The target is the Cyn operon transcriptional activator from Pseudomonadota, and the stretch used here may be only one domain of it. Proteins of this name belong to the LysR family, which bind DNA through a helix-turn-helix domain.

Target sequence: MERLKRMSVFAKVVELGSFTAAARQLQMSVSSISQTVAKLEDDLQVKLLNRSTRSLGLTEAGKIYYQGCRRMLYEAPGGA

The site combines helices, a strand pair and the loops between them. Phe19, Val30, Val37, Ala38, Leu49 and Leu56 offer greasy surface. Around them lie basic Arg24, Lys47, Arg51 and Arg54, acidic Glu41 and Asp42, and polar Thr20, Ser31 and Ser34.

The binder is an antibody Fv, with its heavy chain marked H: and its light chain L:. Residues are numbered sequentially along each chain.

Starting binder: VH: QVQLVQSGAELKKPGASVKLSCKASGYTFTRYEISWVKQATGQGLEWIGEIDPYNDNTYYNEKFKGRATLTADKSTSTAYMELRSLRSEDSAVYFCARRFVNTPFDIWGTGTTVTVSS VL: DIQMTQSPSSLSASVGDRVTITCKASDHIDGELAWYQQKPGQAPRLLISGASDLETGVPSRFSGSGTGKDYTLTISSLQPEDFATYYCQQYRELPLTFGGGTKVEIK

Co-folded model of the target and the binder:
Amino acid sequence: MERLKRMSVFAKVVELGSFTAAARQLQMSVSSISQTVAKLEDDLQVKLLNRSTRSLGLTEAGKIYYQGCRRMLYEAPGGA
Amino acid sequence: QVQLVQSGAELKKPGASVKLSCKASGYTFTRYEISWVKQATGQGLEWIGEIDPYNDNTYYNEKFKGRATLTADKSTSTAYMELRSLRSEDSAVYFCARRFVNTPFDIWGTGTTVTVSS
Amino acid sequence: DIQMTQSPSSLSASVGDRVTITCKASDHIDGELAWYQQKPGQAPRLLISGASDLETGVPSRFSGSGTGKDYTLTISSLQPEDFATYYCQQYRELPLTFGGGTKVEIK
């Protein structure tokens, strides 16, 4: 279940393009969002996000992983 | 505990170079950027640049480009900043600090005082 | 580059006072704004990220607000340990930039 939560947080960050926006929607701190994504990257042993001057970017691994996360989010029952 | 421990104070003459170190512990070094920040005595904070230890990409404040060089050693979890052609206005405390992408600095190093005197 | 204009540069206050510090960005930073506290001889400490999100261990008397270009740090009831210098910082884009700082001194 912790993996699923981390995946959900990561997917929301990518969907919204911002840690701040994801933090507001998920009612989490920006620090909590970043720790969650960093832990996910540690578990996977890859970097999912790139640096950008104005926007959040995905690595190649990040693109693949995000597609998997989206599939799980769309197939998961709402609220559960 | 997550820490950034910096090297000790440096006394240098004008024209010399200095290489400062910032050793990370308590987290996976390659998952966070390391920035360097200058604070001259009685002055505010000025961003020098940052390095991504995962791929060694660097980004510099234009003011310091050409004099500052940022490097990282994954095997020792240590970031370095070399500042060349030192002048008296380079006398300051230099901090390293980590951040995740799109986030502020959640952990700061202990700071290193550099004194440049003629 | 996004310039951060912080005011006031210093203020004197008593324990129990409400303190307000402002920070204005030269371009929209969309809430990607942090506040730091720095005591003499120490590294800065992150207080607030995302303009309003308190970091773990930061007392609830600290709060942040603002949108667009205009941001505020408030200390609702100043305590002895709050006498320090405060900095805002945008992390919307590189180069990362800080406000000039606000020194909060005991009256």
């Amino acid at each position: 279940m912790e993996r699923l939560k981390r995946m959900s947080v990561f997917a929301k960050v990518v969907e919204l393009g911002s840690f701040t926006a994801a933090a507001r929607q998920l009612q989490m701190s920006v620090s909590s969002i970043s720790q969650t994504v960093a832990k996910l990257e540690d578990d996977l042993q890859v970097k999912l996000l790139n640096r950008s001057t104005r926007s959040l970017g995905l690595t190649e691994a990040g693109k693949i992983y995000y597609q998997g996360c989206r599939r799980m989010l769309y197939e998961a029952p709402g609220g559960a | 505990q997550v820490q950034l421990v910096q090297s000790g104070a440096e006394l240098k003459k004008p024209g010399a170079s200095v290489k400062l170190s910032c050793k990370a512990s308590g987290y996976t070094f390659t998952r966070y950027e390391i920035s360097w920040v200058k604070q001259a005595t009685g002055q505010g904070l000025e961003w020098i640049g940052e390095i991504d230890p995962y791929n060694d990409n660097t980004y510099y404040n234009e003011k310091f480009k050409g004099r500052a060089t940022l490097t990282a050693d994954k095997s020792t979890s240590t970031a370095y900043m070399e500042l060349r052609s030192l002048r008296s206005e380079d006398s300051a405390v230099y901090f390293c600090a980590r951040r995740f992408v799109n986030t502020p600095f959640d952990i700061w190093g202990t700071g290193t005082t550099v004194t440049v005197s003629s | 580059d996004i310039q951060m204009t912080q005011s006031p540069s210093s203020l004197s206050a008593s324990v129990g006072d409400r303190v307000t510090i402002t920070c204005k960005a030269s371009d929209h930073i969309d809430g990607e704004l942090a506040w730091y506290q720095q005591k003499p001889g120490q590294a800065p400490r992150l207080l607030i990220s995302g303009a309003s999100d308190l970091e773990t261990g930061v007392p609830s008397r600290f709060s942040g607000s603002g949108t667009g270009k205009d941001y505020t740090l408030t200390i609702s009831s100043l305590q002895p340990e709050d006498f320090a210098t405060y900095y805002c910082q945008q992390y919307r884009e590189l180069p990362l930039t800080f406000g000039g700082g606000t020194k909060v001194e005991i009256k």

In the starting model, the third heavy-chain loop covers the greasy patch: H:Phe100 packs against the target's Phe19, Ser34, Val37 and Ala38, while H:Val101 reaches Phe19, Leu49, Arg51 and Leu56. Charged residues surround this core. H:Arg31 pairs with Asp42, H:Glu33 with Arg51, H:Asp52 with Lys47, and L:Asp27 and L:Glu93 with Arg54.

All structures and outcomes below are computed predictions; nothing has been measured. Each variant is compared with the current lead, the best design so far.

## H:R31A + H:Y54K

Two changes fall in the first and second heavy-chain loops. H:Arg31 packs against the target's Glu41 and forms a salt bridge with Asp42; H:Tyr54 lies against Lys47.

The modelled interface deteriorates, so the starting design remains the current lead. H:Ala31 makes only marginal contact with Lys47 and Arg51, while H:Lys54 still packs against Lys47. The lost charge pairing with Asp42 is a plausible cause, but the two changes are not separated.

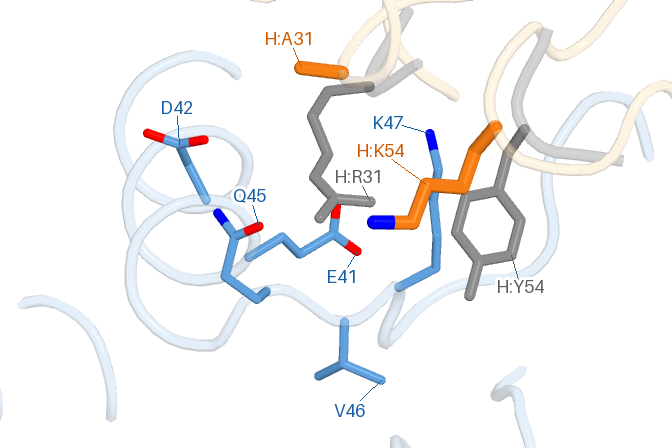
H:R31A + H:Y54K beside target residues Glu41, Asp42 and Lys47, with old side chains gray, new ones orange and the target blue. In every panel, a dashed line is a polar contact in that particular model; some don't hold up in repeat predictions, and the text doesn't count them.

## H:F100Y

H:Phe100, in the third heavy-chain loop, packs against the target's Phe19, Ser34, Val37 and Ala38. This change adds a hydroxyl group to the same aromatic ring.

The variant outperforms the current lead in silico and replaces it. H:Tyr100 keeps all four contacts and adds packing and a hydrogen bond to Glu41. Elsewhere, H:Asn102 gains a hydrogen bond to Arg51, while H:Glu33 loses its salt bridge there. The likely benefit is a polar partner for Glu41 at no cost to the greasy packing.

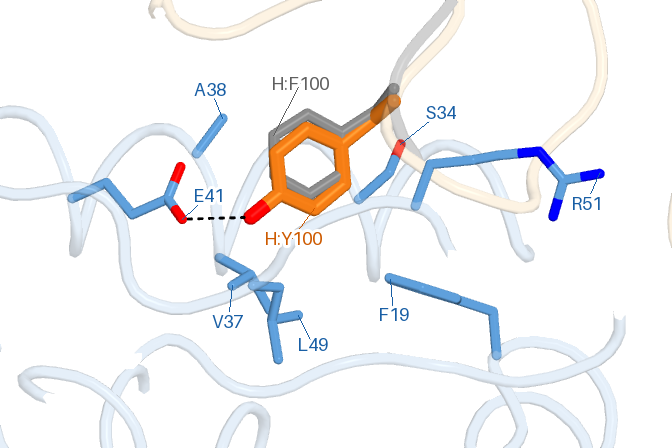
H:F100Y beside target residues Phe19, Val37, Ala38 and Glu41.

## H:Y54I

H:Tyr54, in the second heavy-chain loop, packs against the target's Lys47. Isoleucine is also greasy but has no ring.

This change is predicted to be harmful, and H:Tyr54 stays. H:Ile54 still packs against Lys47, but the hydrogen bond between H:Asn102 and Arg51 disappears. An aromatic ring probably suits the positively charged lysine better than an aliphatic side chain does.

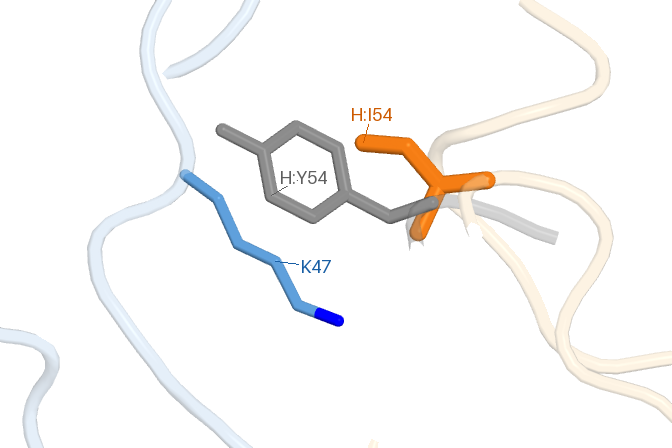
H:Y54I beside target residue Lys47.

## L:E32D

L:Glu32 sits in the first light-chain loop, in marginal contact with the target's Ser18 and Thr20. Aspartate keeps the negative charge on a shorter side chain.

In silico, the variant performs about as well as the current lead, which is kept. L:Asp32 now forms a hydrogen bond with Thr20. The shorter acid seems to fit this polar spot, though the new bond brings no clear predicted gain.

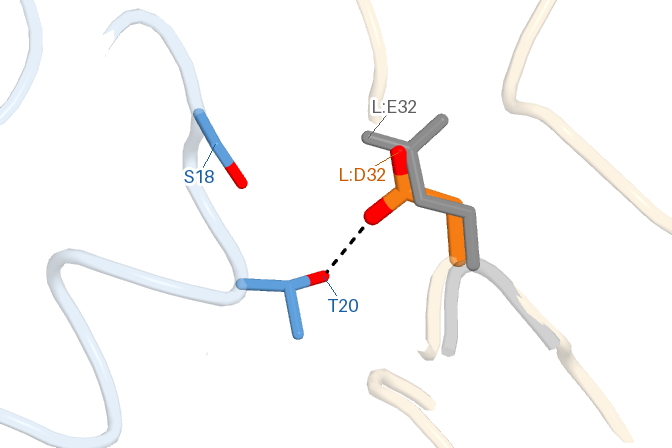
L:E32D beside target residues Ser18 and Thr20.

## H:T103I

H:Thr103, late in the third heavy-chain loop, packs against the target's Phe19 and Val30. Isoleucine is larger and wholly greasy.

The change is predicted to be harmless, and the current lead stands. H:Ile103 keeps both contacts and adds Ser34, and L:Asp53 gains a hydrogen bond to the backbone of Val30. Against that, H:Tyr32 loses its packing on Ala38, and the hydrogen bonds from H:Asn102 to Arg51 and from L:Glu55 to Ser31 are lost. These gains and losses may roughly cancel.

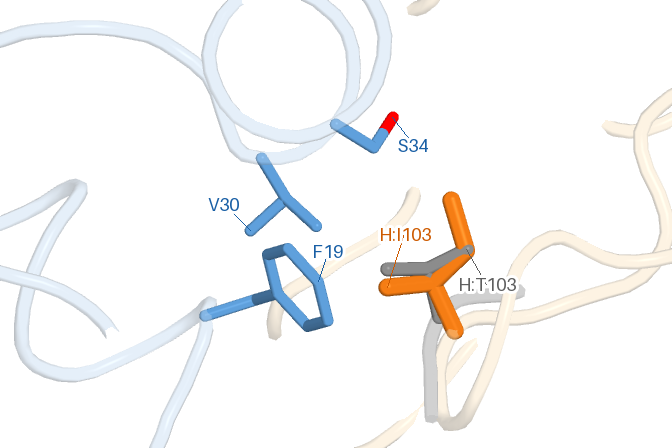
H:T103I beside target residues Phe19, Val30 and Ser34.

## H:T103A

The same residue, H:Thr103, with its packing on the target's Phe19 and Val30, is now cut back to alanine.

This variant underperforms the current lead in silico and is dropped. H:Ala103 makes only slight contact with Val30 and Ser34, even though H:Glu50 gains a salt bridge with Arg51. Alanine is probably too small to fill the space beside Phe19 and Val30.

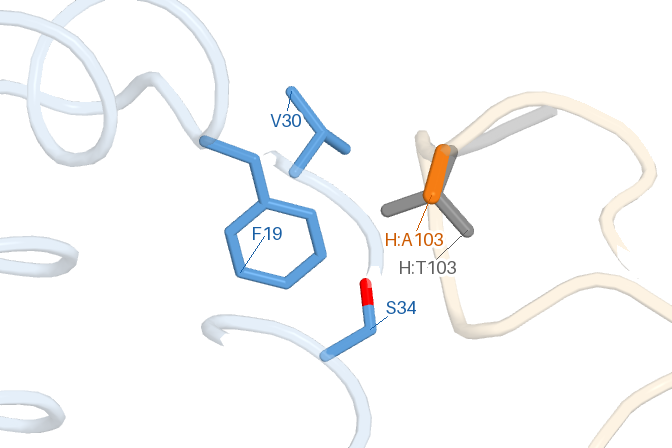
H:T103A beside target residues Phe19, Val30 and Ser34.

## H:N102T + L:R92K

H:Asn102, in the third heavy-chain loop, forms a hydrogen bond with the target's Arg51. L:Arg92, in the third light-chain loop, lies at the edge of Arg51 and Arg54, where its positive charge meets others like it. Lysine keeps that charge.

The modelled interface improves, and both changes carry forward into the new current lead. H:Thr102 loses the hydrogen bond and only grazes Phe19, Arg51, Ser55 and Leu56; L:Lys92 just reaches Arg54. Elsewhere, the backbone of H:Arg31 gains a hydrogen bond to Lys47, and H:Val101 packs against Arg51. The contacts do not clearly explain the gain, nor show which change matters.

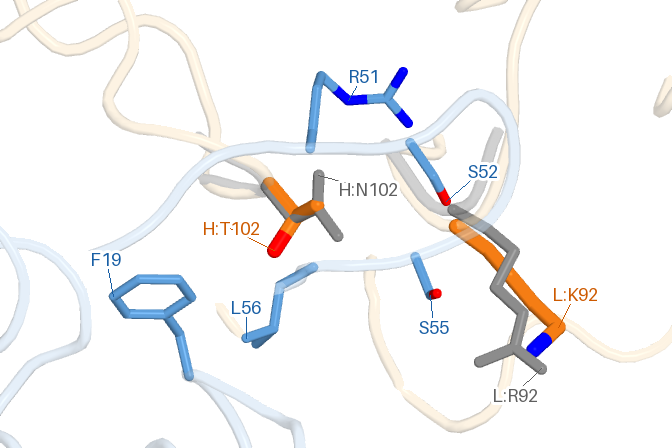
H:N102T + L:R92K, drawn with target residues Phe19, Arg51, Ser55 and Leu56.

## H:V101Y + H:T103A

H:Val101 packs against the target's Phe19, Leu49, Asn50, Arg51 and Leu56; H:Thr103 covers Phe19 and Val30. One side chain grows while its near neighbor shrinks.

The pair is predicted to be harmful, so the current lead is unchanged. H:Tyr101 adds packing on Lys47 and hydrogen bonds to Glu41 and the backbone of Leu49, but H:Ala103 loses Val30 and H:Tyr100 no longer packs against Glu41. The bulkier tyrosine may crowd H:Tyr100, though the shortened H:103 could equally be responsible.

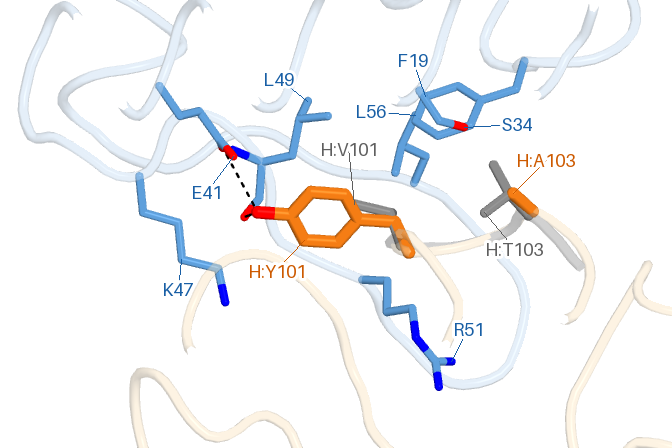
H:V101Y + H:T103A beside target residues Phe19, Glu41, Leu49 and Arg51.

## L:G31D

L:Gly31, in the first light-chain loop, lies near the target's Thr20 and Arg24 without firm contact. Aspartate brings a negative charge.

The prediction is neutral, and glycine stays. L:Asp31 forms a salt bridge with Arg24, as opposite charges should, and H:Thr102 packs against Ser55. The contacts do not show why this brings no net gain.

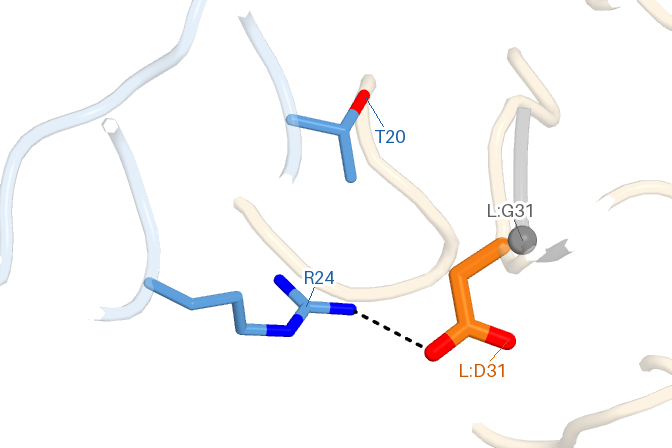
L:G31D beside target residues Thr20 and Arg24.

## H:Y32W + H:T102N

H:Tyr32, in the first heavy-chain loop, packs against the target's Ala38. H:Thr102 makes light contact with Phe19, Arg51, Ser55 and Leu56.

The modelled interface deteriorates, and neither change is kept. Yet H:Trp32 spreads over Ser34, Gln35 and Ala38, while H:Asn102 packs against Leu56 and forms a hydrogen bond with Arg51. The backbone hydrogen bond from H:Arg31 to Lys47 is lost. Overall, the contacts do not account for the result, and the two changes remain entangled.

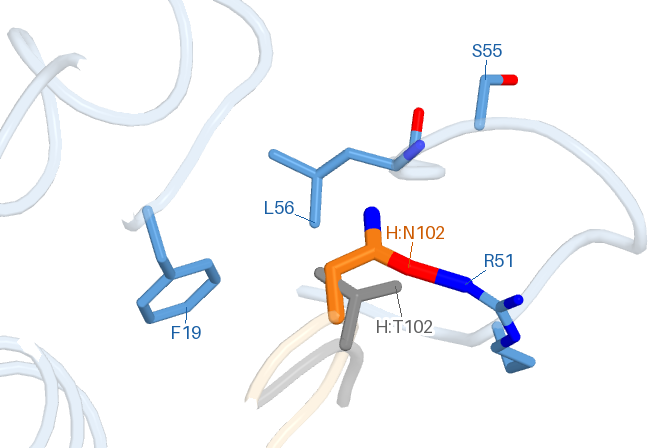
The H:T102N part of the variant, beside target residues Phe19, Arg51, Ser55 and Leu56.

## H:T30Q + H:P104K

H:Thr30 lies at the margin of the target's Lys47, and H:Pro104 at the margin of Val30. Both replacements are longer and polar.

Together they are predicted to be harmless, and the current lead holds. H:Gln30 still makes only slight contact with Lys47, whereas H:Lys104 forms hydrogen bonds with Ser31 and Ser34. Lost packing by H:Tyr32 on Ala38 and by H:Val101 on Arg51 may offset those gains.

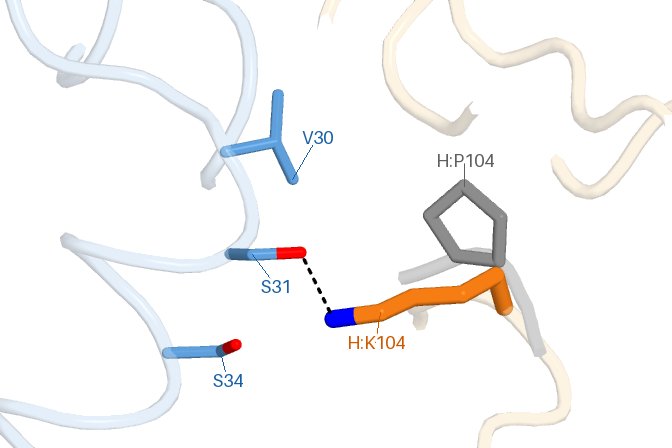
The H:P104K part of the variant, beside target residues Val30, Ser31 and Ser34.

## H:T102L + L:Y91D

H:Thr102 has only light contact with the target's Phe19, Arg51, Ser55 and Leu56. L:Tyr91, in the third light-chain loop, lies close to Thr20 and Val30.

The variant matches the current lead in silico without displacing it. H:Leu102 packs against Arg51, Ser55 and Leu56, but L:Asp91 has no lasting contact with the target. Added greasy packing may be balanced by the loss of the light-chain ring, though the pair cannot settle this.

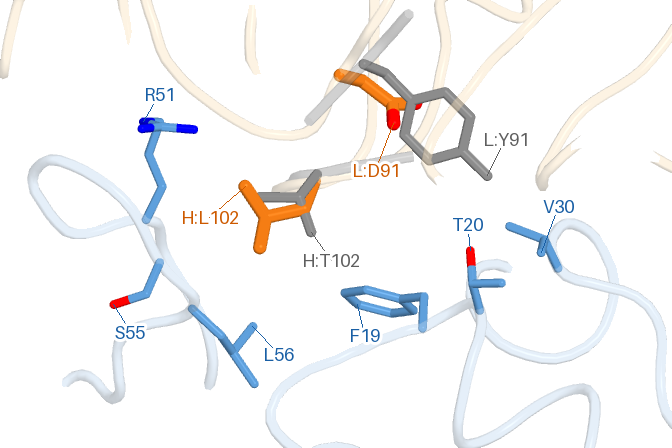
H:T102L + L:Y91D, drawn with target residues Thr20, Val30, Arg51 and Leu56.

## L:S49Y

L:Ser49 is a framework residue in slight contact with the target's Val30. Tyrosine is far larger and aromatic.

The variant is predicted to be harmful, and serine stays. This is despite L:Tyr49 packing against Ser29 and Val30 and forming a hydrogen bond to the backbone of Val30. Meanwhile, H:Tyr59 loses its hydrogen bond to the backbone of Arg51, and L:Glu55 loses its own to Ser31. The added bulk probably disturbs contacts elsewhere.

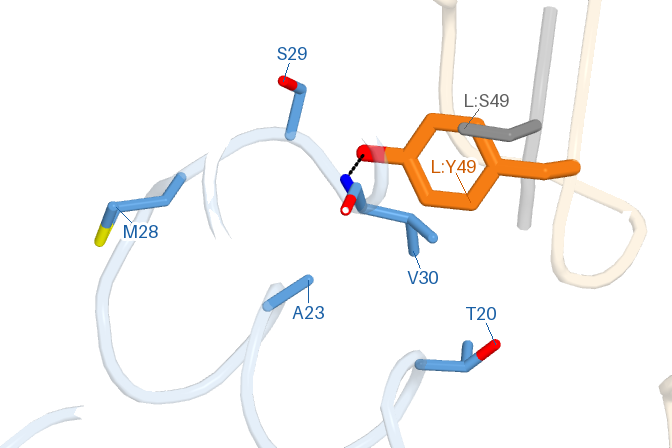
L:S49Y beside target residues Ser29 and Val30.

## H:T102N

H:Thr102, lightly touching the target's Phe19, Arg51, Ser55 and Leu56, is changed to asparagine, this time alone.

The modelled interface deteriorates, so threonine is retained. H:Asn102 touches Phe19, Ser52, Ser55 and Leu56 only weakly and forms no hydrogen bond with Arg51. H:Glu33 regains a salt bridge with Arg51, but H:Tyr59 loses its hydrogen bond to that residue's backbone. Asparagine's more polar side chain may suit the area near Phe19 and Leu56 less well.

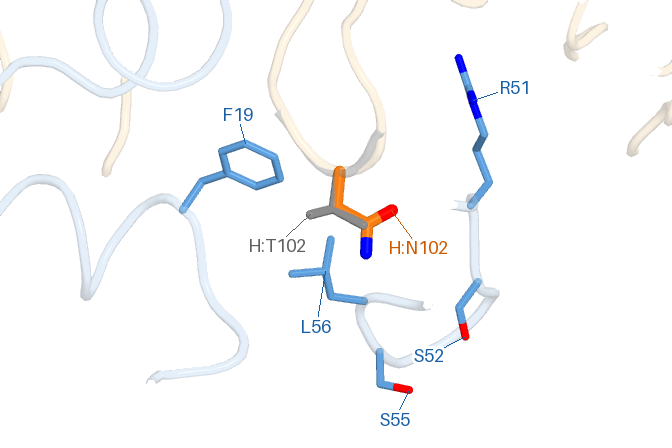
H:T102N beside target residues Phe19, Arg51, Ser52 and Leu56.

## H:Y54W

H:Tyr54 packs against the target's Lys47. Tryptophan keeps the aromatic character and adds size.

No clear difference is predicted, and tyrosine stays in the current lead. H:Trp54 packs against both Val46 and Lys47, and H:Arg31 gains a salt bridge with Glu41. Either aromatic side chain seems to suit Lys47.

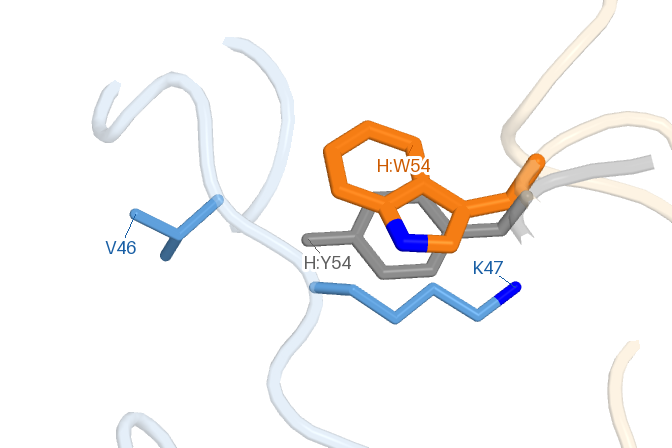
H:Y54W beside target residues Val46 and Lys47.

## H:T103D

H:Thr103 packs against the target's Phe19 and Val30. Aspartate is similar in size but carries a negative charge.

The change is predicted to be harmless, with no reason to replace the current lead. H:Asp103 keeps Phe19, gives up Val30 and forms a hydrogen bond with Ser34. That polar contact may compensate for the lost greasy one.

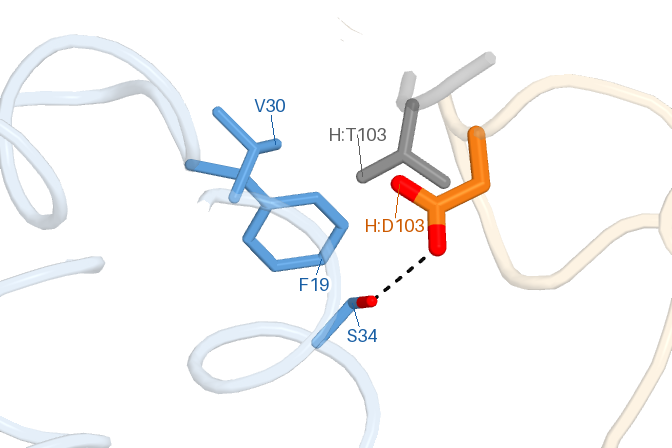
H:T103D beside target residues Phe19, Val30 and Ser34.

## L:E32D, on the newer lead

L:Glu32 again makes marginal contact with the target's Ser18 and Thr20. The same shortening to aspartate is now made alongside H:Thr102 and L:Lys92.

Here the variant outperforms the current lead in silico and takes its place. L:Asp32 forms a hydrogen bond with Thr20, a good match between an acid and a hydroxyl. The same bond appeared when this change was neutral, so it cannot by itself explain the difference.

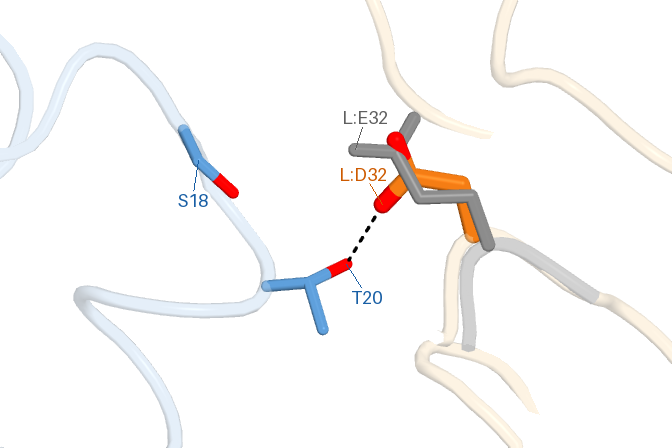
L:E32D on the newer lead, beside target residues Ser18 and Thr20.

## The final design

The last lead is the best design overall. It carries H:F100Y, H:N102T, L:R92K and L:E32D, and is predicted to be far better than the start, although confidence in its modelled interface is only moderate.

Final binder: VH: QVQLVQSGAELKKPGASVKLSCKASGYTFTRYEISWVKQATGQGLEWIGEIDPYNDNTYYNEKFKGRATLTADKSTSTAYMELRSLRSEDSAVYFCARRYVTTPFDIWGTGTTVTVSS VL: DIQMTQSPSSLSASVGDRVTITCKASDHIDGDLAWYQQKPGQAPRLLISGASDLETGVPSRFSGSGTGKDYTLTISSLQPEDFATYYCQQYKELPLTFGGGTKVEIK

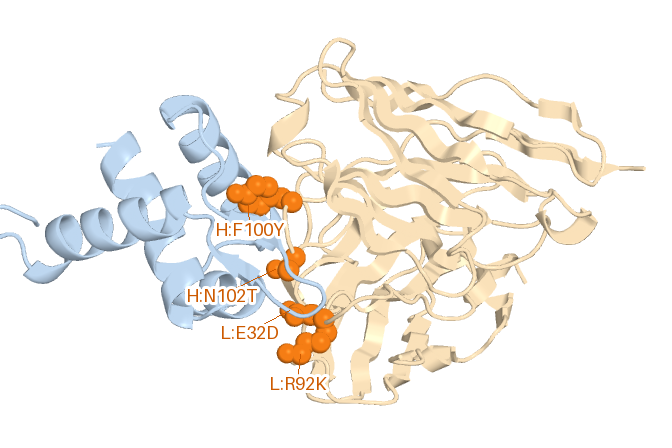
The final complex, with the target pale blue, the binder pale orange and the side chains that differ from the start shown as orange spheres.

## What this target wants from a binder

The predictions favor an aromatic residue with a hydroxyl group at H:100, where tyrosine covers Phe19, Val37 and Ala38 and also reaches Glu41. Beside it, H:103 needs more than alanine: threonine, isoleucine and aspartate perform alike. At H:102, threonine is preferred to asparagine; leucine was tried only in a neutral pair. Valine serves well at H:101, and tyrosine there remains unresolved because it came with H:T103A.

Over Lys47, H:54 favors an aromatic ring, either tyrosine or tryptophan, rather than isoleucine. Arginine at H:31 suits the acidic Glu41 and Asp42, though its removal was tested only together with H:Y54K. Acidic residues at H:33, H:50, H:52 and L:93 match Lys47, Arg51 and Arg54 in the final model, but none was varied.

On the light chain, L:49 should stay small. Aspartate at L:32 suits Thr20, with predictions ranging from neutral to helpful depending on the surrounding design. The separate effect of lysine at L:92 is unknown.

The predictions advise against trimming H:103 to alanine, replacing the ring at H:54 with an aliphatic chain, or forcing bulk into L:49. They also caution against counting contacts: several variants gain hydrogen bonds or salt bridges without any predicted improvement.